# Tuning a minibinder against RNA pseudouridylate synthase

The target is an RNA pseudouridylate synthase from Eubacteriales.

Target sequence: MKKYRILYEDKDLLAVYKPAGVATQSARPTVPDLMSMLQNEMILRGEKIQLRLVNRLDQPVEGILLVAKNRDAAADLSRQAADHTRMEKWYQALVCGKLPEKEGMLVDYLTEDARANRSGVCTPDTPGAKECRLSYRVLEEGGGWSLVEIRLLTGRRHQIRVQMAHAGAPVMGDRKYGKADPGSRGLALCSFRLTFCHPRTGEVLSFQIDPAFPVPPTAL

Starting binder: RRRYRLLLEEVPPAPGSDGRSYLLELESKLEGSDVRIFIEKRISASEVTPESLSRLIAEMLERADR

A model of the two together, with the target as the first chain:
């Protein structure tokens, strides 16, 4: 069973590990989500604080999230989250196949289909299109796979999953944008490092974890 | 129990700065955990003194223990 973990806590913020398969925040009252679980924990501690979301991860994505514990922290952290020069969002992904370059930048335009809960690559003049950017570096390659470090420069719905699939290297275990995986593996995508400025002290903080998804051994 | 690493490294000065700049970094890791916490602070050469560093490191340690 996969559970969230509080990685760091002070009076202004929480850094939390979200396991794969847990929604960050759901509009449906019958679906448990991370924010509801965290809010219940605050209530059980006797704390009268309203937690506020700073950033989010797709349901199948694991990794680090920030949650604000007061209004001033929420405002500051949300401004940072909207600006990639102030908040660095780093991911690791295990992708199918190889990328043509060992490092690079992917620039695409995406639209959202809310009914289908999908995003798709489109042309810049498509109504509702939004530019999306990420940079990447290949950390390791094996037979039929690459381990890739990714820095997000924008935060569009399903962005990494859609852009990697469009580049011909879908994230392994992606049932929406990739091929079916007979091994029933989960999505091999982790928000593994987050760097930002503390909203009260101004210190640069970074949190880093190891991804939970397995990486195959490198073949000789 | 936590393990710490401390690094002091000269870095390029901030735009518009005349002086030498340093990066003071504290890494904290709880034994038996994969979680690493890094706290970084850019400091000026005038802050590289025993008094200032001791104060800065103490503040960083207090935060890293959260």
């Amino acid at each position: 069973m996969k559970k969230y973990r509080i990685l760091y806590e002070d009076k202004d913020l929480l850094a939390v590990y979200k396991p794969a398969g847990v929604a960050t925040q759901s509009a449906r009252p019958t679906v448990p989500d991370l924010m509801s679980m965290l809010q219940n924990e605050m209530i059980l501690r006797g704390e009268k604080i309203q937690l506020r979301l700073v950033n989010r991860l797709d349901q199948p994505v694991e990794g680090i999230l920030l949650v604000a514990k007061n209004r001033d922290a929420a405002a500051d952290l949300s401004r940072q989250a909207a600006d990639h020069t102030r908040m660095e969002k780093w991911y690791q992904a295990l992708v199918c196949g190889k990328l043509p370059e060992k490092e690079g930048m992917l620039v695409d335009y995406l639209t959202e289909d809310a009914r289908a809960n999908r995003s798709g690559v489109c042309t810049p003049d498509t109504p509702g299109a939004k530019e999306c950017r990420l940079s990447y570096r290949v950390l390791e390659e094996g037979g039929g796979w690459s381990l890739v470090e990714i820095r997000l420069l924008t935060g569009r719905r399903h962005q990494i999953r859609v852009q990697m699939a469009h580049a011909g290297a879908p994230v392994m275990g992606d049932r929406k944008y990739g091929k079916a995986d007979p091994g029933s593996r989960g999505l091999a995508l982790c928000s593994f490092r987050l760097t930002f400025c503390h909203p009260r002290t101004g210190e640069v903080l970074s949190f880093q974890i190891d991804p939970a998804f397995p990486v195959p051994p490198t073949a000789l | 129990r936590r393990r710490y690493r401390l690094l002091l490294e000269e870095v390029p000065p901030a735009p518009g700065s005349d002086g030498r700049s340093y990066l003071l970094e504290l890494e904290s890791k709880l034994e038996g955990s994969d979680v690493r916490i890094f706290i970084e602070k850019r400091i000026s050469a005038s802050e590289v003194t025993p008094e200032s560093l001791s104060r800065l490191i103490a503040e960083m340690l207090e935060r890293a223990d959260r």

All structures and binding effects described here are computed, not measured.

## The binder's third strand and its surroundings

Relative to the starting design, D34N makes the minibinder a poorer predicted binder. Binder D34, in the loop before the third strand, forms a salt bridge with target R5, rests against target I209 and D210, and hydrogen-bonds to the latter's backbone. Asparagine removes a negative charge near target D210 but cannot form the salt bridge, and the variant has no reliable placement. The attraction probably outweighs the repulsion, and D34 stays.

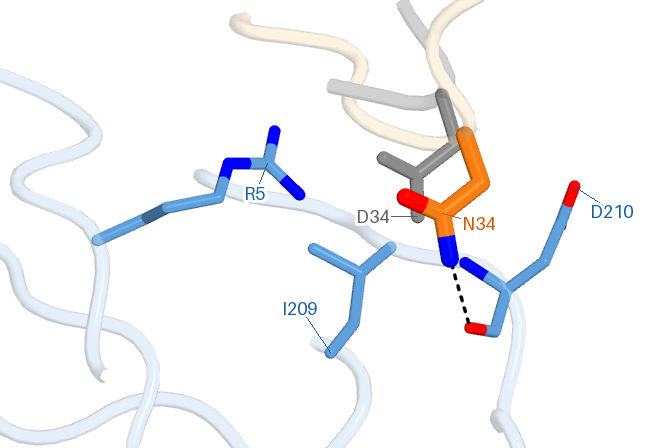
D34N beside target R5, I209 and D210, with the old side chain in gray, the new one in orange and target residues in blue. The close-ups each come from a single predicted structure, whose polar contacts are dashed; some don't hold up in repeat predictions, and the text doesn't count them.

Applied together, F38Q, M60K and R66I are predicted to be highly detrimental to binding. In the running best, binder F38 pairs its backbone with target S206 and lies against it, binder M60 grazes target E203 from the helix, and the binder's terminal R66 leans on target Y8 and D10. The variant's pose is too uncertain to show which loss matters, and it is discarded.

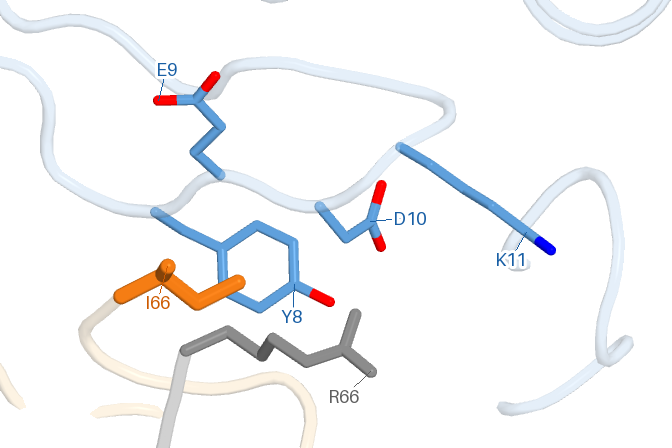
R66I, laid onto the earlier design's pose, near target Y8, E9, D10 and K11.

The F38T, R63D, R66Y variant is one to drop, with far worse predicted binding and no dependable pose. Binder R63, on the helix, hydrogen-bonds to target Y8 and H198 and forms salt bridges with target D10 and E203. An aspartate between those acids would plausibly be repelled, though the other two substitutions may share the blame.

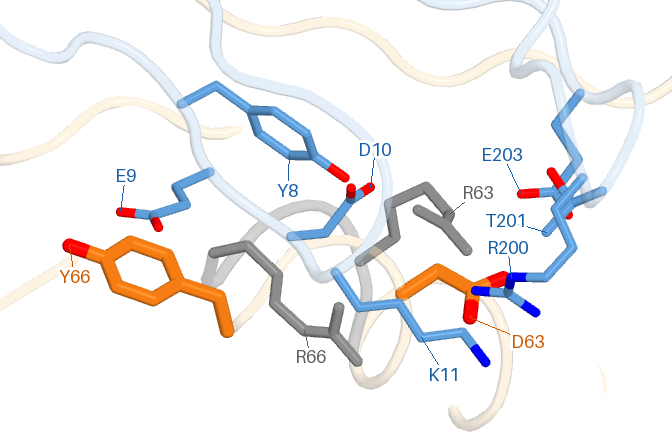
R63D and R66Y among target Y8, D10, R200 and E203.

The E40Q variant is predicted to associate with the target more readily, and it becomes the running best. Either residue at this strand position makes a backbone hydrogen bond with target V204 and sits against it, while elsewhere binder R63 loses its packing against target H198. These contacts do not explain the gain. Shedding a negative charge may simply suit a site rich in acids.

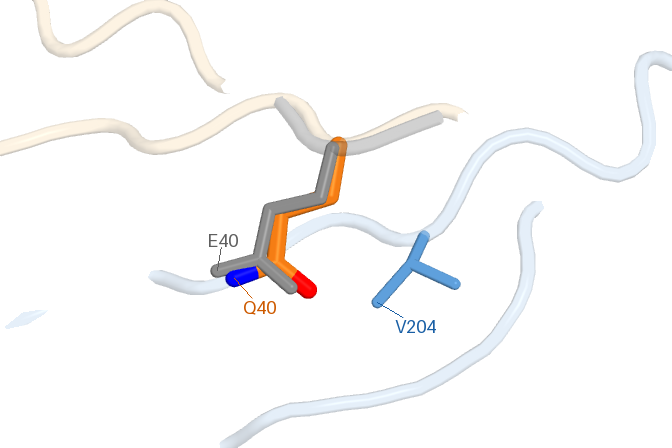
E40Q next to target V204.

Relative to the running best, R36I, R63L and R66I make a poorer predicted binder and are not kept. Binder position 36 retains its backbone hydrogen bond to target Q208. Binder L63 touches target E203 and L205 but gives up the arginine's salt bridge to the former, and neither it nor binder I66 reaches target Y8. Binder D34 also loses its hold on target D210. Removing three positive charges may be costly against this acidic surface.

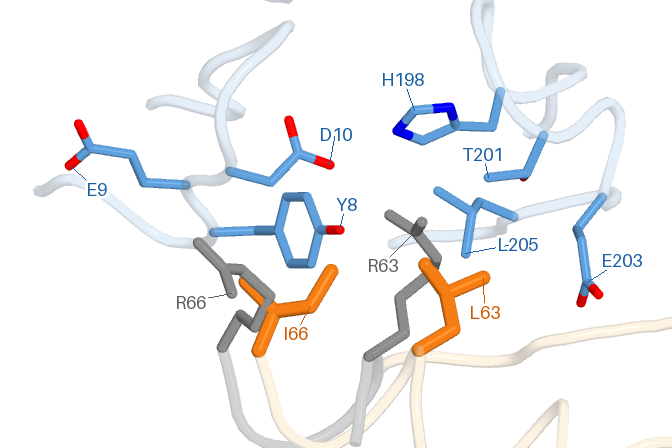
R63L and R66I with target Y8, D10, E203 and L205.

Applied to this binder, I37R, I57T and R63M are predicted to be strongly detrimental, so the running best stands. Binder I37 normally nestles against target Y8 and F207, binder R63 pairs with target E203, and binder I57, in the helix, has no lasting target contact. Threonine might weaken the binder's own packing, but without a trustworthy pose the cause remains open.

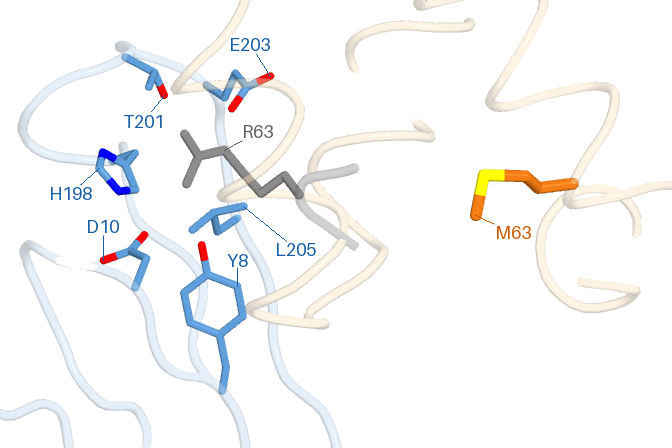
R63M, laid onto the earlier design's pose, near target Y8, D10, E203 and L205.

## The middle of the paired strands

The F38L variant is a drop, as it is expected to bind worse. Leucine keeps both the backbone hydrogen bond and the packing with target S206, so no lost contact accounts for the result. Because this substitution comes alone, it suggests that a broad aromatic ring serves here better than a smaller aliphatic group.

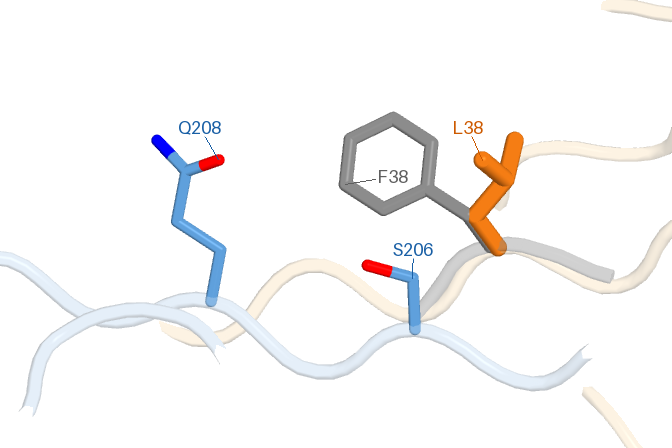
F38L beside target S206 and Q208.

The F38I, I39L, R66G variant is predicted to associate far less readily than the running best and is set aside. It cannot be placed with confidence. It removes the ring over target S206, reshapes the side chain lying against target E203 and L205, and deletes the one covering target Y8 and D10. The outcome fits an aromatic preference at binder position 38, although any of the three could contribute.

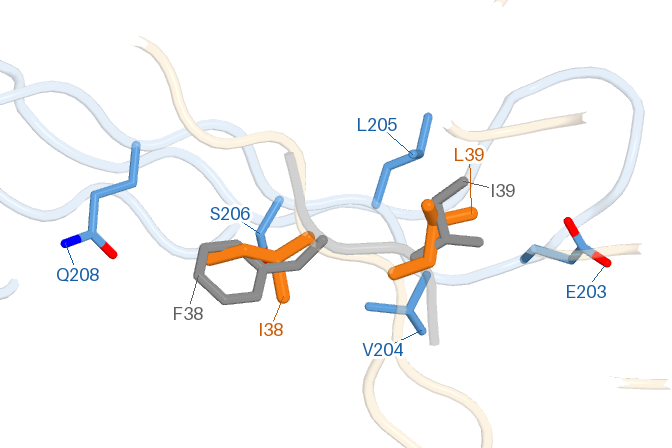
F38I and I39L along target E203, V204, L205, S206 and Q208.

## Where strand and helix meet the target

Relative to the running best, I37K, E59R and R63M make a better predicted binder, and all three are carried forward. Binder K37 loses isoleucine's contact with target Y8, but still lies against target F207 and adds a hydrogen bond to the backbone of target L7. Binder M63 trades the salt bridge with target E203 for nonpolar contact with target L205, while binder R59, at a previously unengaged position, takes over that bridge. Binder R66 gains a backbone hydrogen bond with target E9, though binder D34 loses its bond to target D210.

R63M also appears in an earlier, much poorer variant, so its company matters. One reading is that methionine works once another residue pairs with target E203.

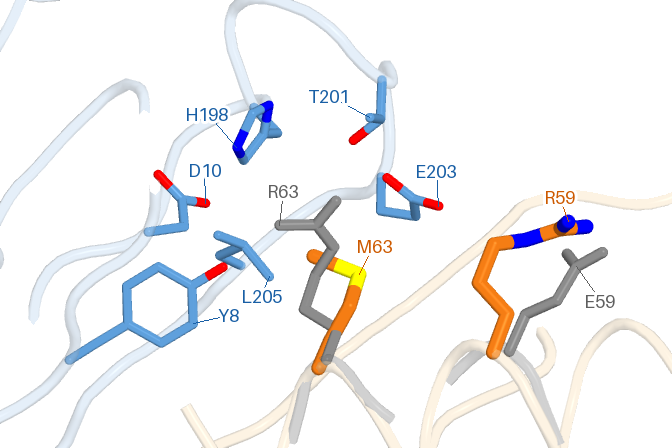
R63M and E59R near target Y8, H198, E203 and L205.

Applied together, the reversions K37I, Q40E and M63R are predicted to be detrimental and are not adopted. Binder R63 recovers its hydrogen bonds to target Y8 and H198 and its salt bridges with target D10 and E203. However, binder R59 loses its own bridge, and the bonds to the backbones of target L7 and E9 disappear. A richly connected residue does not guarantee a better interface overall.

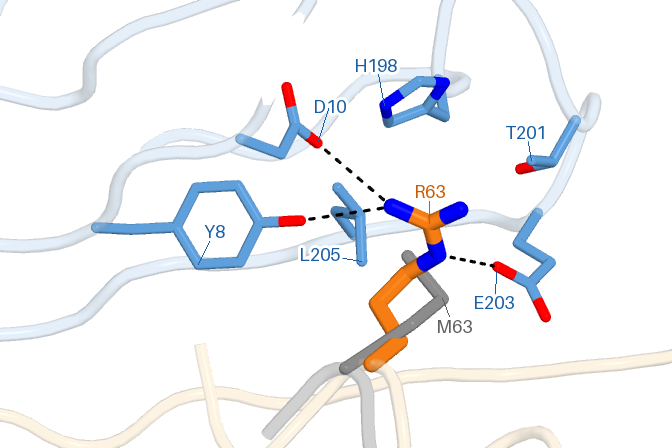
M63R among target Y8, D10, H198 and E203.

The D18G, K37R, D65N variant is one to discard, with far worse computed binding. Binder R37 keeps the bond to target L7 and touches target Y8 as well as F207, while binder positions 18 and 65 have no steady target contact before or after. Binder I39 slips from target E203, and binder R66 loses its bond to target E9. These modest shifts hardly explain so large a fall, which may partly reflect effects on the binder's own structure.

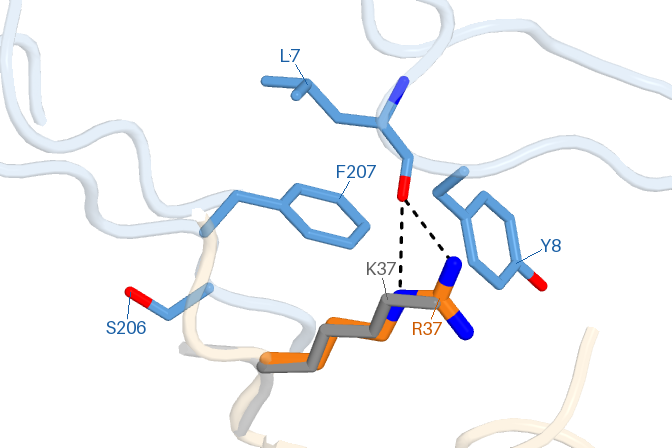
K37R with target L7, Y8, S206 and F207.

The L23V, F38W, M60F variant is modelled to associate more readily and becomes the running best. Binder W38 preserves the contacts with target S206 and extends over target Q208. Binder F60 meets target E203 as binder M63 withdraws from it, and binder D34 regains its hydrogen bond to target D210. Binder V23, on the second strand, stays out of the interface. A benefit from the larger ring would agree with the F38L result, but no variant isolates tryptophan's share.

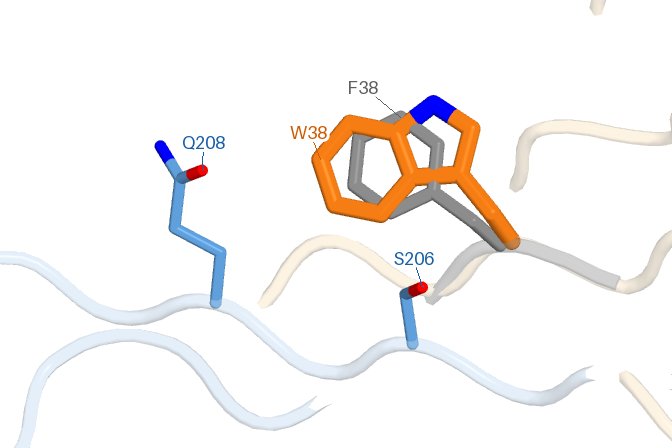
F38W beside target S206 and Q208.

## In and around the contact surface

Relative to the running best, A14E, S21A and S54A make a roughly equivalent predicted binder and are left out. These binder positions lie in a loop, the second strand and the helix, and none engages the target steadily in either form. A new contact between binder K41 and target E203 brings no evident advantage.

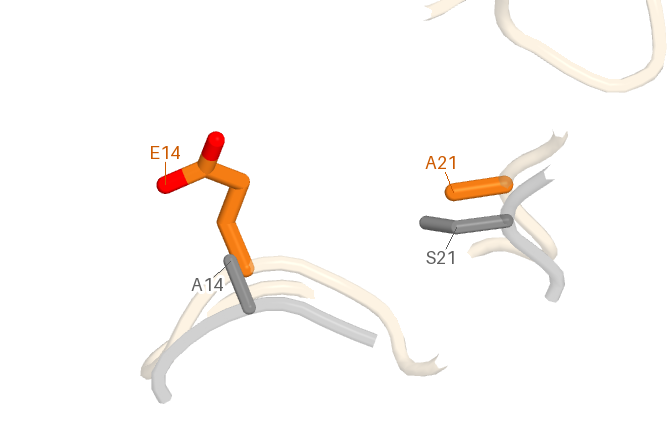
A14E and S21A, with no target residue close enough to draw.

Applied to this binder, L61I is predicted to be about neutral, so L61 stays. Neither isomer at this helix position makes lasting contact with the target. Binder K41 gains a contact with target E203, while binder M63 leaves target L205 and binder R66 loses its bond to target E9. Neither lost contact therefore seems essential.

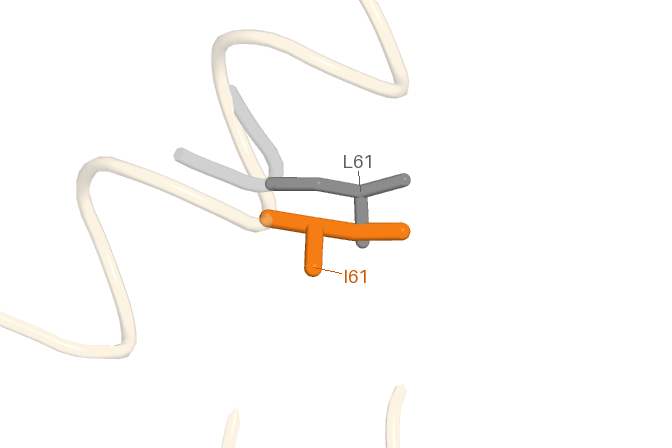
L61I, with no target residue near enough to be shown.

The K37A variant is a drop, predicted to bind worse. Alanine still touches target F207 but cannot hydrogen-bond to the backbone of target L7, and the bond between binder R66 and target E9 goes too. Since L61I loses the latter without penalty, lysine's reach to target L7 is the likelier explanation.

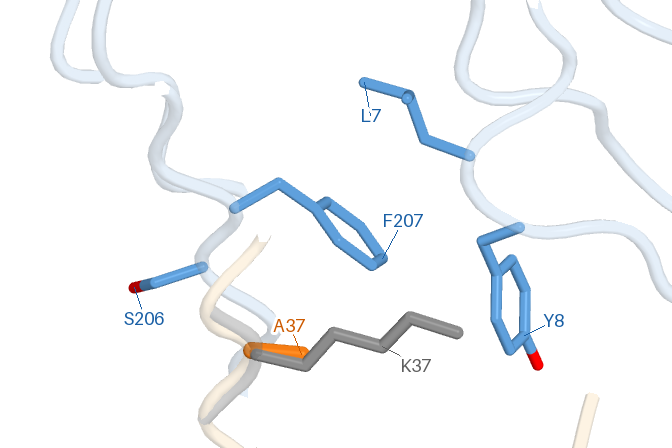
K37A near target L7, Y8, S206 and F207.

## The interface as a whole

The best design carries L23V, I37K, F38W, E40Q, E59R, M60F and R63M. It is predicted to bind far better than the start, with a confidently modelled interface.

Final binder: RRRYRLLLEEVPPAPGSDGRSYVLELESKLEGSDVRKWIQKRISASEVTPESLSRLIARFLEMADR

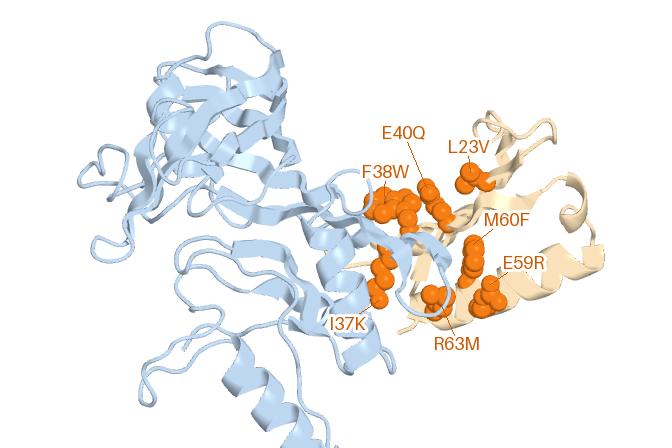
The final complex, with the target in pale blue, the binder in pale orange and side chains that differ from the start as orange spheres.

The predictions favor a binder strand whose positions 36, 38 and 40 pair backbone to backbone with target Q208, S206 and V204. Single substitutions support an aspartate at binder position 34 for target R5, a lysine at 37 that reaches the backbone of target L7, an aromatic ring at 38, and neutral glutamine over glutamate at 40.

Combined substitutions suggest, less firmly, tryptophan at binder position 38 and a helix offering R59 and F60 to target E203 and M63 to target L205. Binder I39 and R66 are retained, the first against target E203 and L205, the second against target Y8 and D10.

The predictions discourage neutralizing binder D34, shortening K37 or removing the ring at 38. Arginine at binder position 37, an acid at 63 and replacements of R66 also look risky, though each appears only alongside other substitutions.